# Designing a minibinder for an Hpt domain-containing protein

The target is an Hpt domain-containing protein from uncultured Tateyamaria sp.

Target sequence: MTQDLIDTATYTELCDAMGADFVAELVNTFLEDAPNMIAALKLGASNGDVDAYRRAAHSIKSNAEVFGAAPLAKQAREMELTGLPVANPPIPTLEAIYADTVRCLRALRDA

Starting binder: MSEEESGEELTPEELQELVEEMKEIVRRSPDKRAVILAFMAALQESPGDGRARARAALSVLSAV

The two are predicted to dock like this:
């Protein structure tokens, strides 16, 4: 459920501080930009570019933390810390968590 | 004069003023996405609860 993908206390505190309409703008911007971050992650992995891979993972982690998207942030943090592996970077795992996170963020934004 | 010398906590009025200021910066910006992304990055650099983090992040962007 939403609680599993998003720490709702973190999200609610942000809404209390900024107003729900402005947090919706933050969500919209994240949802629009995150595909670019994931594309950068994939490109870094494809090119063997360890620094680009880590920078993309860092960006995903940092943005996920804003909203309390803990599983996405945790996966991105592990990728950032571990770096680009020789084979099988866990990008499909990150993408699956991201897809679920998107649905939860849309539900919270629209509530 | 509704401002207080409270070092750490935003009053509701202070927070609302910063929020309206940020909304205006976003509204006027030719690159709204970049401004919002910078704000979200600043939120990450700010320790504390949601209100303290929001104040710190807004203050950084307002100082531009």
């Amino acid at each position: 459920m939403t609680q599993d993908l998003i720490d709702t206390a973190t999200y609610t505190e942000l809404c209390d501080a900024m107003g729900a309409d402005f947090v919706a703008e933050l969500v919209n911007t994240f949802l629009e930009d995150a595909p670019n971050m994931i594309a950068a992650l994939k490109l870094g992995a494809s090119n063997g570019d360890v620094d680009a891979y880590r920078r993309a993972a860092h960006s995903i982690k940092s943005n996920a933390e804003v909203f309390g998207a803990a599983p996405l942030a945790k996966q991105a943090r592990e990728m950032e810390l571990t770096g680009l592996p020789v084979a099988n970077p866990p990008i499909p795992t990150l993408e699956a968590i991201y897809a679920d996170t998107v649905r939860c963020l849309r539900a919270l934004r629209d509530a | 004069m509704s401002e207080e010398e409270s070092g750490e906590e935003l009053t509701p009025e202070e927070l609302q003023e910063l929020v309206e200021e940020m909304k205006e910066i976003v509204r006027r910006s030719p690159d709204k996405r970049a401004v919002i992304l910078a704000f979200m990055a600043a939120l990450q650099e700010s320790p504390g609860d949601g209100r303290a983090r929001a104040r710190a992040a807004l203050s950084v962007l307002s100082a531009v």

Every structure and binding effect here is a prediction model's informed guess, and none has been measured.

## Helix 3 and the N-terminal loop

Q: The starting binder has no reliable pose, so no contacts can be assigned. What happens with E4A in its loop and G50L in helix 3?

A: Predicted binding is stronger, and this candidate becomes the parent, the design that later replacements build on. L50 rests against target E13, L14 and A17, while A4 makes no lasting contact. Leucine plausibly supplies a nonpolar anchor that glycine cannot, though the two replacements arrive together.

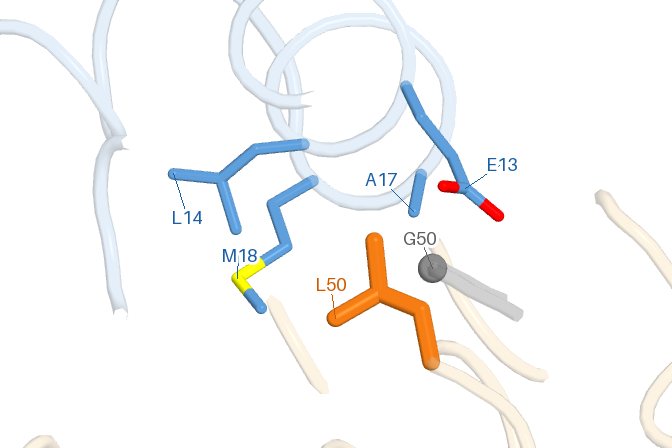
G50L beside target E13, L14, A17 and M18, with the old side chain gray, the new one orange and target residues blue. The close-ups each come from a single predicted structure, whose polar contacts are dashed; the text counts only contacts that most of the models share.

## Helix 2 and target L26

Q: Binder I36 lies against target L26 and T29, while its helix 2 neighbor K32 has no stable partner. What do K32R and I36A do?

A: The pair is expected to hurt. R32 finds no partner either, and A36 keeps only T29. Alanine is probably too short to reach L26.

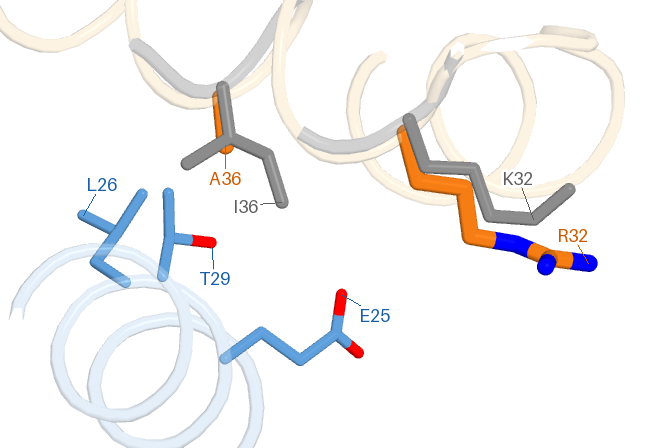
I36A and K32R near target E25, L26 and T29.

Q: Binder F39, also in helix 2, touches target M18, F22 and L26. How does F39M fare?

A: It comes out behind in the prediction. M39 misses M18, and binder Q44 loses target V66, although binder M22 and V26 gain contacts. A broad ring likely covers this hydrophobic patch better than a flexible chain.

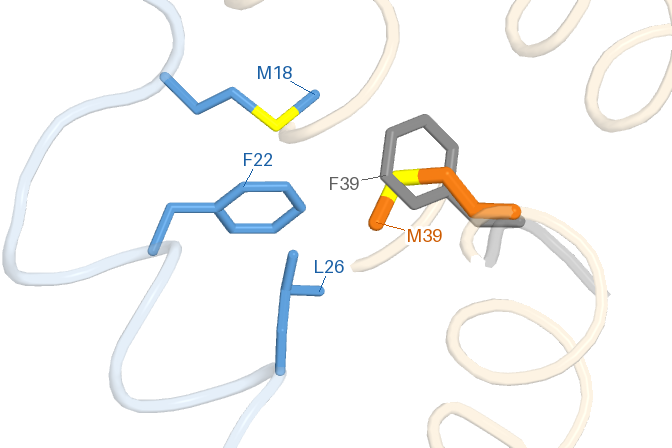
F39M with target M18, F22 and L26.

Q: Binder L15 in helix 1 meets target A17, and I36 meets L26 and T29. What about L15V with I36N?

A: Predicted binding is weaker. Both positions keep their partners, N36 adds a hydrogen bond to T29, and contacts shift elsewhere. A polar amide may sit poorly against L26, but L15V could also contribute.

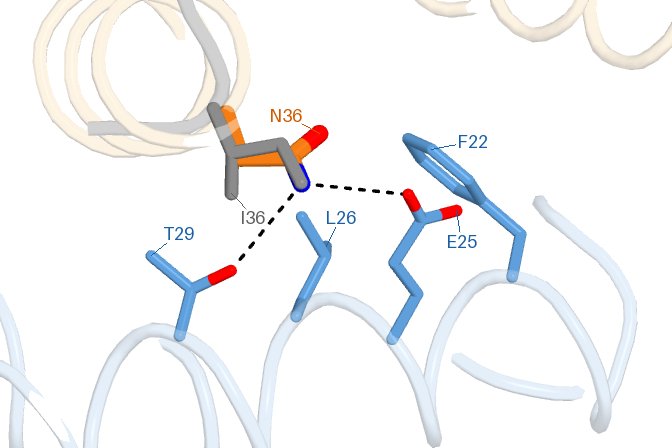
I36N near target F22, E25, L26 and T29.

## Helix 3 and the edge of helix 2

Q: Binder L50 spans target E13, L14 and A17. What follows from L50N?

A: The replacement is predicted to diminish binding. N50 retains only L14, and binder L43 loses target M18. The smaller, polar asparagine probably covers this patch less well.

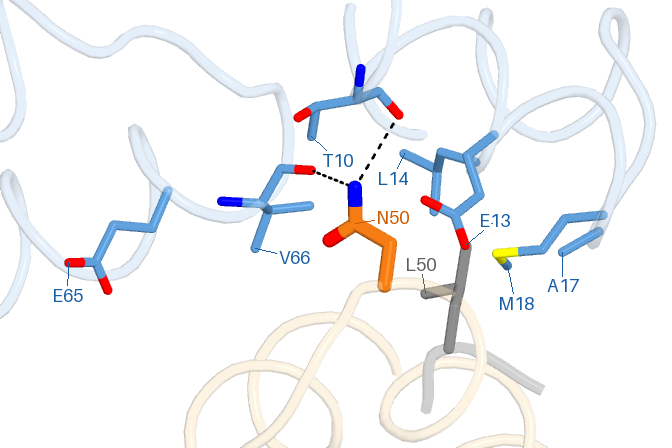
L50N near target E13, L14, A17 and M18.

Q: Binder K32 has no consistent contact with the target. What does K32R do alone?

A: The prediction is about level, and the parent stays. R32 forms a salt bridge with target E25, but exposed charge pairs often gain little over contact with water. This points to I36A as the likely cost in the earlier pairing.

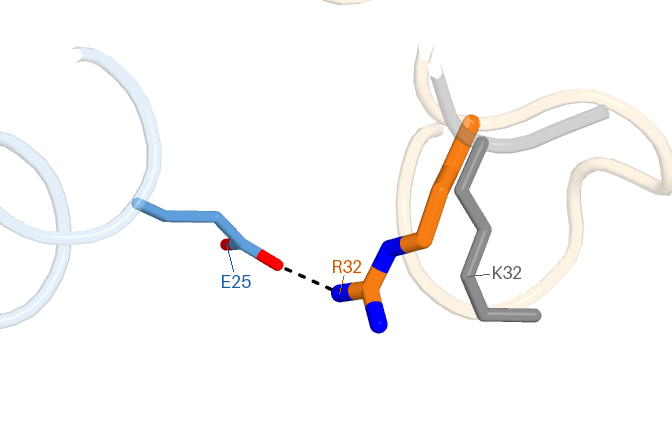
K32R beside target E25.

Q: In binder helix 3, A54 grazes target M18 and L58 has no regular partner. How do A54I and L58Q fare?

A: They are expected to help, and both pass into the new parent. I54 settles against M18, while Q58 stays uninvolved. Binder V26 gains target F22, as binder M22 loses it and L43 loses M18. Isoleucine's longer reach is a plausible cause, though it is not tested alone.

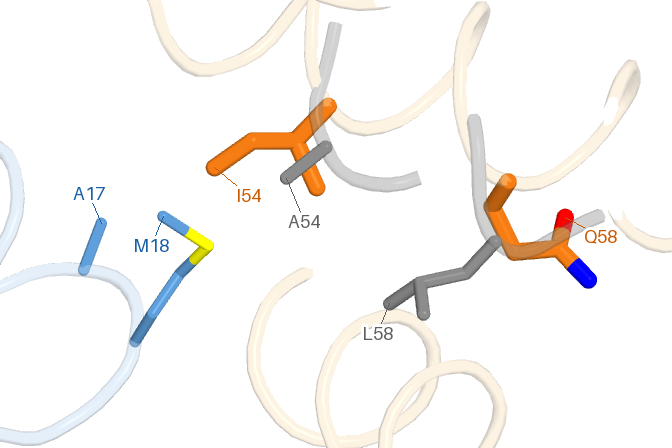
A54I and L58Q, with target A17 and M18.

## Helix 2 and its flanking helices

Q: Binder M40 in helix 2 contacts target L26, V66 and F67, and L15 contacts A17. What comes of L15E with M40K?

A: Predicted binding is much weaker, and no dependable pose remains. Both replacements put charge against nonpolar surface, and burying lysine among three hydrophobic residues seems especially costly.

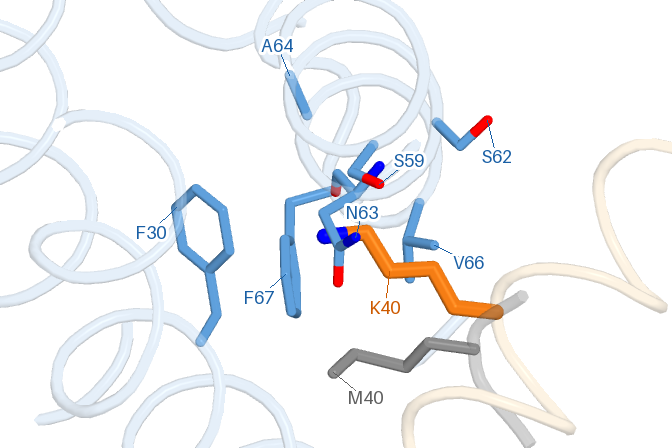
M40K laid onto the parent's pose, near target F30, V66 and F67.

Q: With binder M40 against target L26, V66 and F67, and L50 against E13, L14 and A17, what do M40F and L50G do?

A: The candidate falls far behind in the prediction, with no trustworthy pose. Glycine removes the helix 3 anchor, and a rigid ring may crowd methionine's site. Either could be responsible.

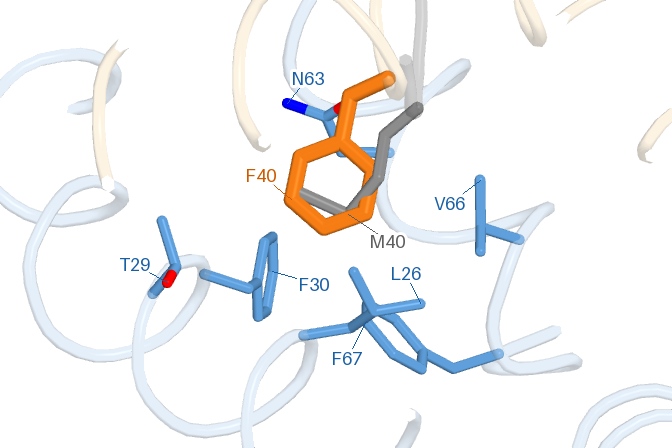
M40F near target L26, F30, V66 and F67.

Q: Binder Q44 in helix 2 lies along target S62, E65 and V66, and I54 touches M18. What about Q44R with I54L?

A: Together they are expected to hurt badly. R44 hydrogen-bonds to S62 but leaves E65 and V66. L54 keeps M18, while binder L15 loses target A17. Arginine may fit this surface poorly, although leucine's different shape could matter too.

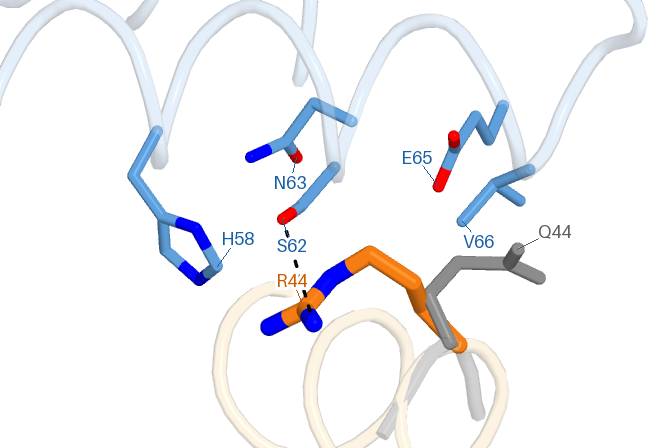
Q44R near target S62, E65 and V66.

Q: Binder M40 reaches target L26, V66 and F67. What is the effect of M40V alone?

A: It is predicted to diminish binding sharply. V40 keeps L26 and V66 but falls short of F67. Being hydrophobic is apparently not enough: the site seems to need methionine's length and flexibility.

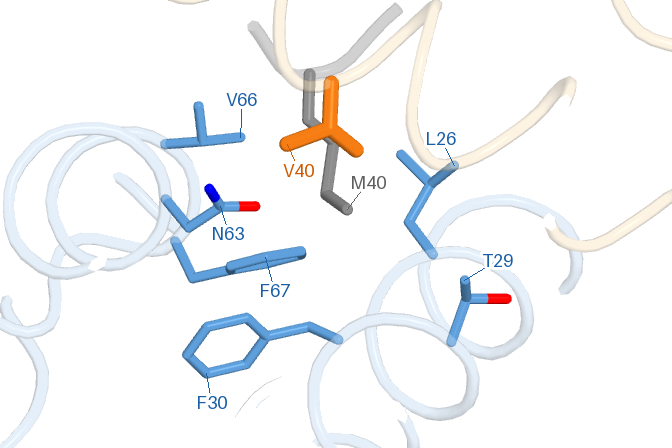
M40V near target L26, V66 and F67.

Q: Binder I36 sits on target L26 and T29, and I54 on M18. How do I36T and I54P fare?

A: Predicted binding is far weaker, and the model cannot place the binder with confidence. Threonine offers less nonpolar surface, and proline, lacking a backbone NH, may disrupt helix 3. Their effects cannot be separated.

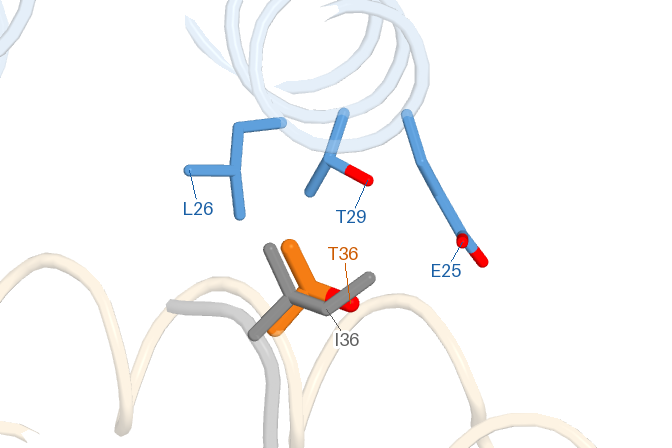
I36T beside target E25, L26 and T29.

## Helix 1 and target F22

Q: Binder M22 in helix 1 only brushes target M18. What does M22V do?

A: It is predicted to boost binding greatly, and this candidate becomes the parent. V22 nestles against target F22. Compact valine may fit beside the ring more neatly than a long, mobile methionine.

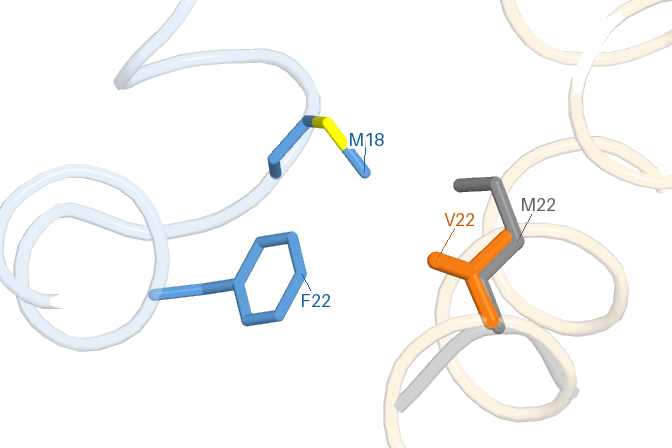
Binder M22V with target M18 and F22.

## Helix 3 and target E13 and L14

Q: Binder E45 in helix 2 hydrogen-bonds to target H58, and L50 now touches E13 and L14. What happens with E45T and L50Q?

A: The pair comes out far behind in the prediction. T45 has no lasting contact, and Q50 keeps only E13. Losing the hydrogen bond, the nonpolar contact with L14, or both could explain it.

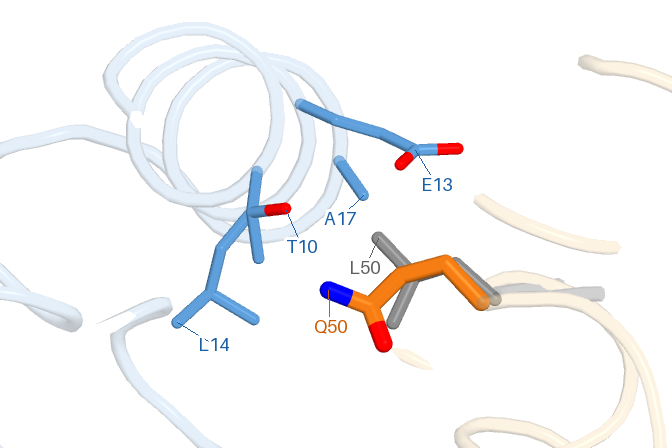
L50Q near target E13, L14 and A17.

Q: Binder L43 in helix 2 skims target L14 and V66, while L50 rests on E13 and L14. What about L43I with L50G?

A: They are expected to hurt a great deal. I43 just grazes V66, and G50 scarcely reaches E13. Neither touches L14, and the missing leucine at 50 is the likelier cause.

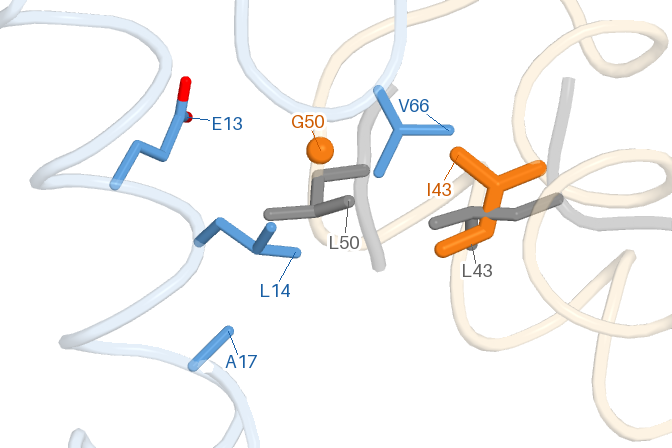
L50G and L43I near target E13, L14, A17 and V66.

Q: Binder L50 lies against target E13 and L14. How does L50R fare?

A: Predicted binding is much weaker. R50 forms a salt bridge with E13 but gives up L14. As with the other polar residues tried here, leucine's nonpolar coverage seems to be worth more.

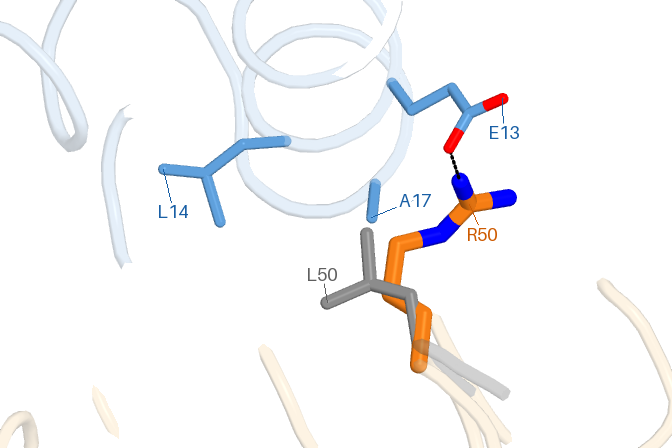
L50R with target E13, L14 and A17.

## The whole interface

The best design carries E4A, M22V, G50L, A54I and L58Q. It has a confident modelled interface and far stronger predicted binding than the start.

Final binder: MSEAESGEELTPEELQELVEEVKEIVRRSPDKRAVILAFMAALQESPGDLRARIRAAQSVLSAV

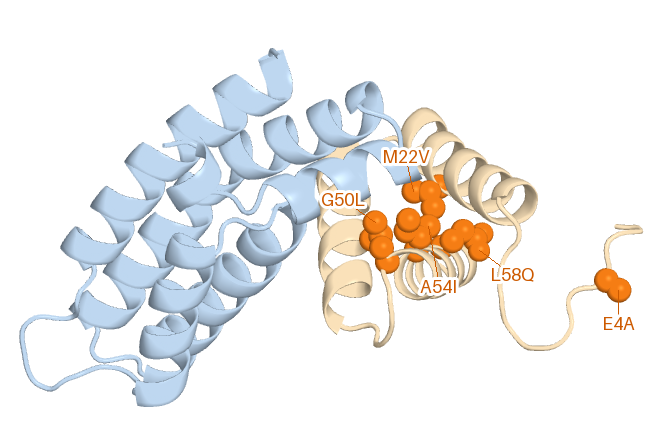
The final complex, with the target pale blue, the binder pale orange and side chains that differ from the start as orange spheres.

The predictions favor well-fitted hydrophobic side chains on all three binder helices. Helix 1 suits a compact valine at 22 against target F22. Helix 2 suits isoleucine at 36 on target L26 and T29, an aromatic ring at 39 across M18, F22 and L26, and a long, flexible methionine at 40 reaching F67. Helix 3 suits leucine at 50 on target E13 and L14, and probably isoleucine at 54 on M18.

The evidence for polar positions is thinner. Binder Q44, along target S62, E65 and V66, and E45, bonded to target H58, seem worth keeping but are changed only in pairs. The salt bridge from binder R33 to target D33 is untested.

The predictions argue against shortening the side chains at 36, 40 and 50, making them polar or charged, and probably against proline within helix 3. No candidate that gains a hydrogen bond or salt bridge at the expense of nonpolar contact is predicted to bind better.